Designing a nanobody against a histidine kinase

The target is a histidine kinase from Coriobacteriia, possibly a single domain of it.

Target sequence: MTLDHTDRTELLREGGIDHREAMERFCGNEALYERLALKFLDDPHFAELEQALSNEDAQAAYRAAHSLKGVAGNLSLRRLYDQSCRLCDALRASDLGAAERILPDARAAYDAVIRTLNQLRG

Starting nanobody, numbered sequentially along the chain: ELQLVESGGGLVQAGGSLTVSCAASGRSLEGLSVGWSRQAPGKERELVAGIFFDDFIYYADTVKGRFTISRDNAKNTLYLQMNSLKPEDTAMYYCAAPVIDDEDEVIDYWGQGTQVTVSG

Folding the sequences together gives this model.
Amino acid sequence: MTLDHTDRTELLREGGIDHREAMERFCGNEALYERLALKFLDDPHFAELEQALSNEDAQAAYRAAHSLKGVAGNLSLRRLYDQSCRLCDALRASDLGAAERILPDARAAYDAVIRTLNQLRG
Amino acid sequence: ELQLVESGGGLVQAGGSLTVSCAASGRSLEGLSVGWSRQAPGKERELVAGIFFDDFIYYADTVKGRFTISRDNAKNTLYLQMNSLKPEDTAMYYCAAPVIDDEDEVIDYWGQGTQVTVSG
């Protein structure tokens, strides 16, 4: 199933993805953006973050959150990016308790991105 | 703070070759998504080539087979080798990299550009 540009923008917005910002960054190259965004379906950093938190390994958790923040920022995954920033702030201070309190919001944002990208792929 | 400086532009005859360079300072290009865009007079800016996360390399259809992007991490420099140049390749060439600053803003750094002029 192929979506037109308006439907694509609305679908991405529902997943917390800022399509206008992405198009500014990618000089309007929709196909390139979509290919790069779909690669996020295989991104391991959220799973690594959860594993590190369950192991109470603040440094590993910080590295995963920092990597997730970088990818989310580059792909304009705005909602997930914002939660990744919160996680990075908490984990930079090694505050595992704060990170655990943020994690439900980050998971919700992550799941929304994954659902949206799966719909985009069809 | 990332600074990008392009160089290597100039006047070249059609069919010729030219390499443009983008020297980065203040931050390593390693691990960043980096690319070359160009803007010809009266045209919109166009992505020409890029190296993205997961080391995915993109080329615009208009330059495939003629242009090669590469990154030298030791020299912190991005290159664009341009072969078989055509008059329609005439443009200002810019390098760019999105970077997240200390205040969690995604900032798209751009160089000043280097002019490539291809005469027929």

All structures and changes in binding described here are predicted by a computational model rather than measured.

The first mutant carries F56E, in the binder's CDR2 loop, and computed binding goes down. F56 lies against target R35, L36 and K39. Glutamate forms salt bridges with R35 and K39 but gives up L36, and binder V106 loses contact with target G73. Despite its positive charges, this patch seems to prefer a ring that covers the leucine and the long hydrocarbon stems of its neighbours. The starting design remains the baseline.

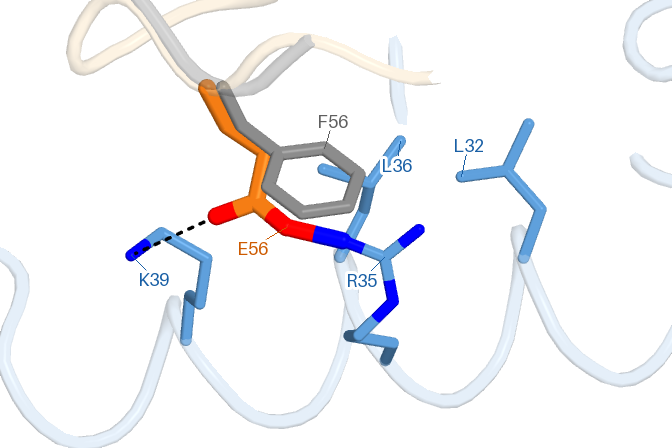
F56E beside target L32, R35, L36 and K39, with the old side chain in gray, the new one in orange and target residues in blue. Each close-up shows one of several predicted models, with close polar atoms joined by dashes; the text counts only contacts that most of the models share.

Next come two swaps in CDR3, D104E and E105Y. By the model, this mutant is less likely to bind, and both are dropped. D104 makes a salt bridge with target K69, forms a backbone hydrogen bond to Y81 and touches C85, whereas E104 only grazes Y81. Position 105 trades a faint touch on Y81 for contact with target R78. New salt bridges, from binder D54 to target K39 and binder D102 to target K69, do not make up the difference. Neither swap can be blamed alone.

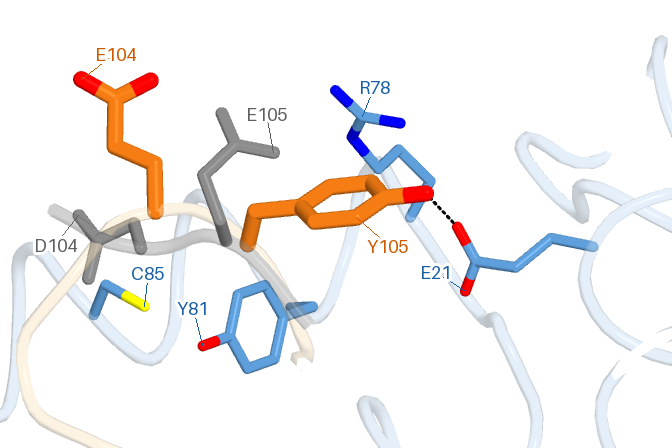
D104E and E105Y with target E21, R78, Y81 and C85, the old binder overlaid on the new pose.

With Y58W in CDR2, computed binding goes up, and this mutant becomes the baseline. Tryptophan loses the tyrosine's hydrogen bond to target N29 but stays against target L32, while binder S33 gains a hydrogen bond to target N74. The broader ring may cover the leucine better, or the benefit may come through the new bond elsewhere.

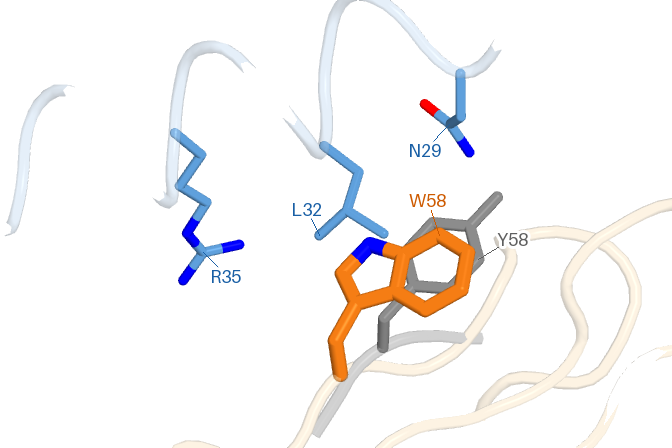
Y58W next to target N29, L32 and R35.

The swap F52S, also in CDR2, sends computed binding sharply down and is discarded. F52 rests on a hydrophobic cluster formed by target F26, L32 and L36. With serine there, the model cannot place the nanobody reliably, so there are no new contacts to read. A small polar side chain presumably leaves the cluster uncovered.

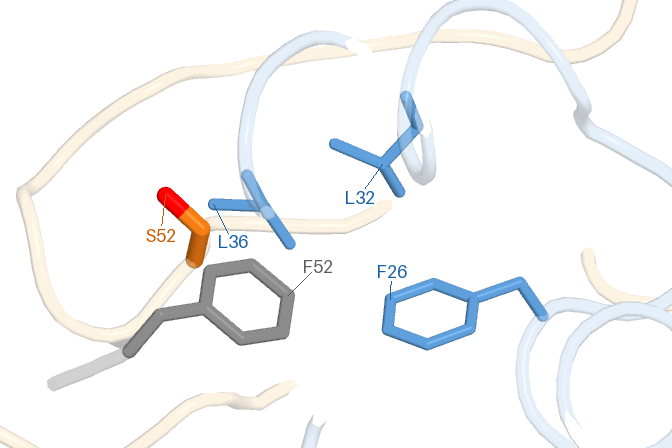
F52S with target F26, L32 and L36.

Pairing P98S with V106E in CDR3 lowers computed binding, so the baseline stands. Position 98 only brushes target R25 and N74, as either proline or serine. V106 touches target R25, G73 and Y81. Glutamate keeps G73 and forms a salt bridge with R25, but loses Y81 and approaches the negative target E21. Binder I100 also gains contact with target G70 and G73. Repulsion and lost packing at 106 are plausible costs, though the pair does not isolate them.

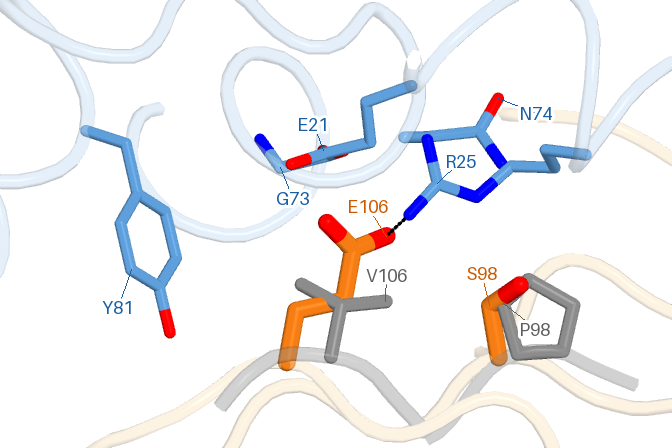
P98S and V106E among target E21, R25, G73, N74 and Y81.

D104Y makes the nanobody less likely to bind, by the model, and is not kept. Tyrosine stays against target C85 and replaces the like-charge encounter with target D89 by a hydrogen bond. However, the salt bridge to target K69 and the backbone hydrogen bond to target Y81 both disappear. Together they appear to be worth more than the relief from repulsion.

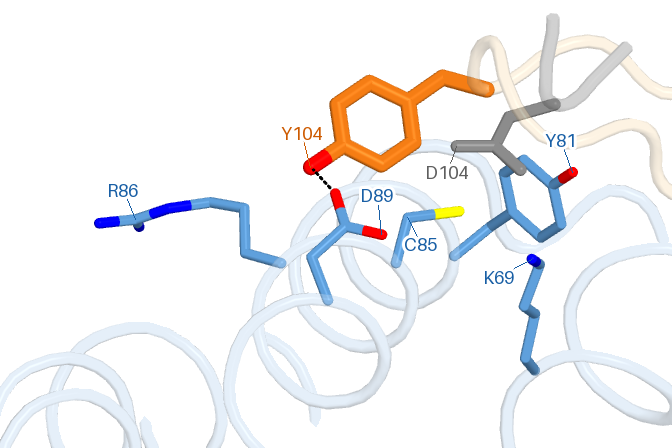
D104Y with target K69, Y81, C85, R86 and D89.

For V106D, computed binding falls, and valine stays. Aspartate holds no lasting contact where valine met target R25, G73 and Y81. The effect spreads along the loop: binder I100 gains target G73, but binder D104 leaves target K69, C85 and D89. A short charged side chain probably suits this site poorly, which agrees with the mutant containing V106E.

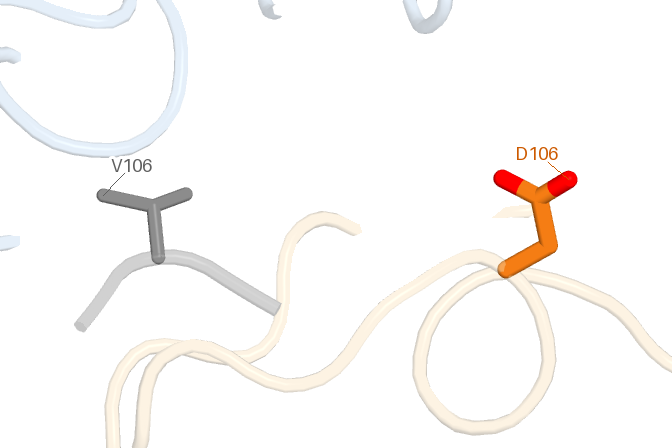
V106D, with the old binder overlaid on the new pose and no target residue near enough to draw.

The next mutant combines S28T in CDR1 with F53L in CDR2. Computed binding rises, and both swaps join the baseline. Position 28 makes no stable contact with the target before or after. F53 touches target L36, V71 and L75, while the smaller leucine keeps only L75. These contacts do not explain the gain, and neither swap is tested alone.

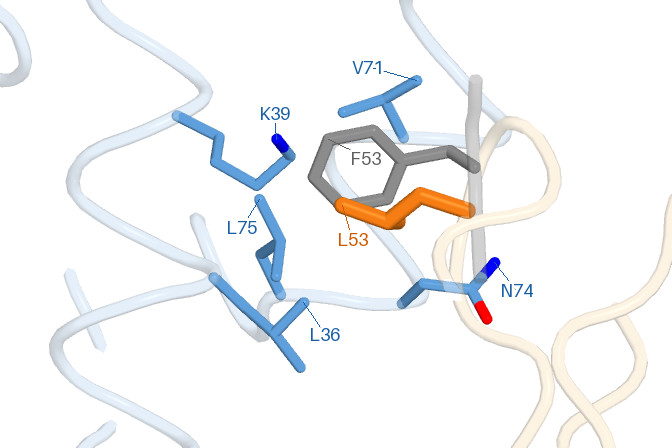
F53L near target L36, K39, V71, N74 and L75.

Together, S33R in CDR1 and F52M in CDR2 leave the nanobody far less likely to bind, by the model, and neither is retained. In the baseline, S33 hydrogen-bonds to target N74 and F52 covers target F26, L32 and L36. The mutant has no dependable predicted placement. Arginine may be too bulky for the serine's site, flexible methionine may be a poor substitute for a flat ring, or both.

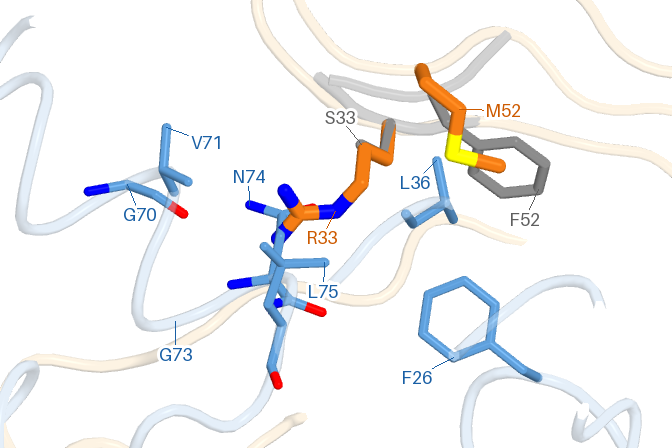
S33R and F52M overlaid on the earlier design's pose, with target F26, L36, G70, V71, G73, N74 and L75.

With D104N, computed binding goes down, so aspartate remains. Asparagine preserves the backbone hydrogen bond to target Y81 and the contact with C85. Being neutral, it removes the like charge near target D89, but offers target K69 a hydrogen bond in place of a salt bridge. On this baseline, the trade appears unfavorable.

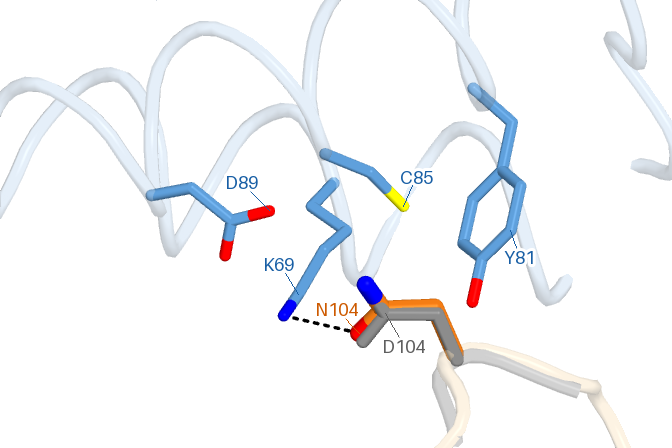
D104N beside target K69, Y81, C85 and D89.

P98V in CDR3 raises computed binding and gives a new baseline. Proline here leans on target R25, and valine reaches both R25 and N74. Binder L53 also comes into contact with target N74. The branched side chain may fill this space more snugly, or removing proline's backbone constraint may let the loop settle.

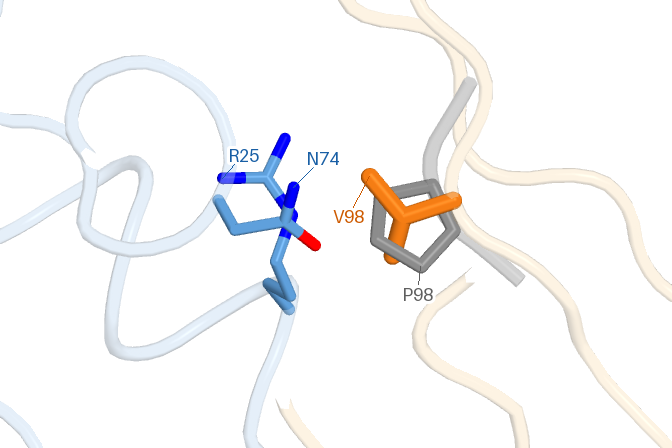
P98V with target R25 and N74.

D104N is now tried on the baseline containing V98. Computed binding is about unchanged, and the swap is not adopted. As before, the salt bridge to target K69 becomes a hydrogen bond, while the contacts with Y81 and C85 persist. This time binder I100 gains target G70, and binder L53 loses target L75. The value of the charge at 104 thus seems to depend on the surrounding loop.

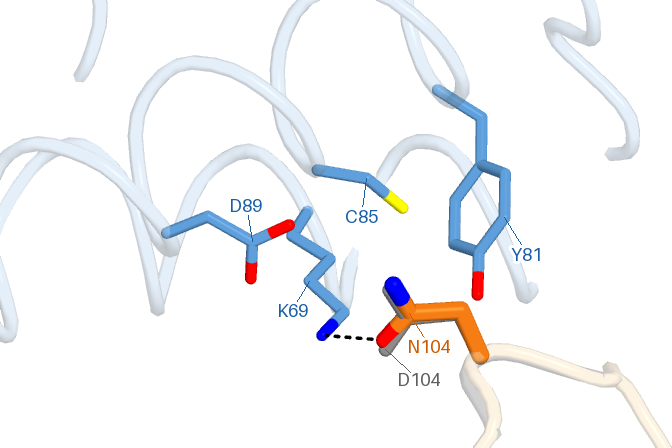
D104N in the V98 background, with target K69, Y81, C85 and D89.

Combining I100N and D108A in CDR3 drives computed binding steeply down, and both are set aside. I100 lies against target K69 and Y81, whereas asparagine instead hydrogen-bonds to the backbone of target G70. Alanine at 108 loses the aspartate's packing and salt bridge with target R25, and binder D104 loses its salt bridge to K69. The loop seems to loosen at several points, though each swap's share is unknown.

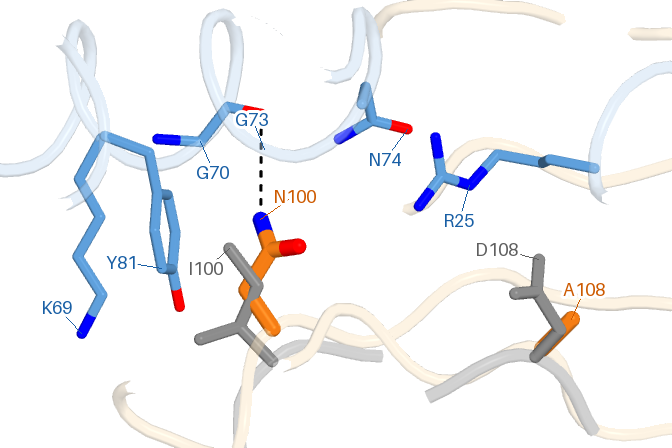
I100N and D108A among target R25, K69, G70, G73, N74 and Y81.

The F52G mutant is much less likely to bind, by the model, so phenylalanine stays. Glycine removes the side chain that covered target F26, L32 and L36, and no trustworthy arrangement of the complex emerges. Along with F52S and the pair containing F52M, this suggests that the ring anchors the interface.

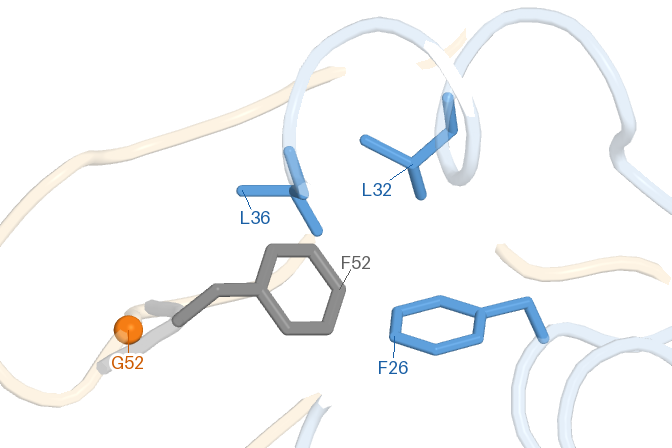
F52G overlaid on the earlier design's pose, with target F26, L32 and L36.

After S33T in CDR1, computed binding holds roughly steady, and the baseline keeps serine. Both side chains carry a hydroxyl, and both residues hydrogen-bond to target N74. The added methyl group seems tolerated, although binder L53 loses touch with target L75.

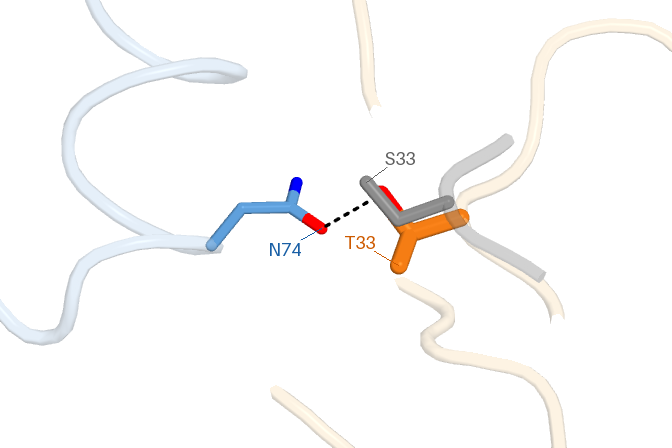
S33T next to target N74.

E105K reverses a charge in CDR3 and leaves computed binding about where it was, so it is not carried forward. Glutamate and lysine alike only skim target Y81, which probably explains why the charge matters little.

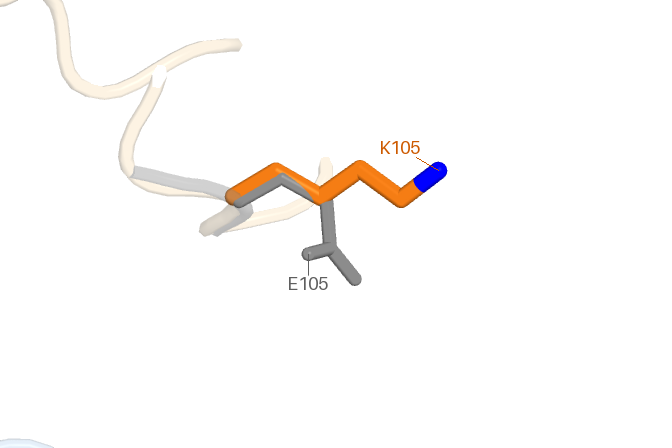
E105K, with no target residue near enough to draw.

The best design overall carries S28T, F53L, Y58W and P98V. By the model, it is far more likely to bind than the starting nanobody, and its interface is predicted with confidence.

Final sequence: ELQLVESGGGLVQAGGSLTVSCAASGRTLEGLSVGWSRQAPGKERELVAGIFLDDFIWYADTVKGRFTISRDNAKNTLYLQMNSLKPEDTAMYYCAAVVIDDEDEVIDYWGQGTQVTVSG

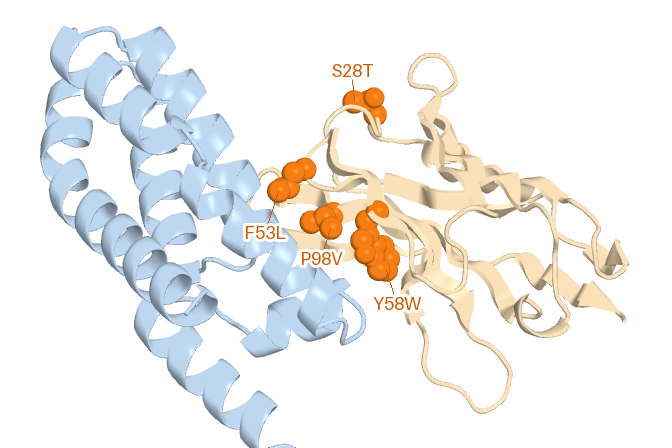
The whole final complex, with the target in pale blue, the binder in pale orange and side chains that differ from the start as orange spheres.

Against this target, the predictions favor a hydrophobic CDR2 spread over target F26, L32, L36 and L75. That means phenylalanine at binder position 52 above all, phenylalanine at 56 and tryptophan at 58. Leucine fits at 53, though its benefit is seen only together with T28. Binder framework residues R45 and L47 extend the contact to target C27, but are untested. Near target N74, the model favors a small hydroxyl side chain at binder position 33 and valine at 98.

In CDR3, the predictions favor branched hydrophobic side chains at 100 and 106 against target Y81, with aspartates at 104 and 108 facing target K69 and R25 respectively. The evidence for 100 and 108 comes from a joint swap, and asparagine matches aspartate at 104 only with V98 present. The predictions argue against shrinking F52, putting tyrosine at 104, or placing acidic residues at 56 or 106, even where they would form new salt bridges.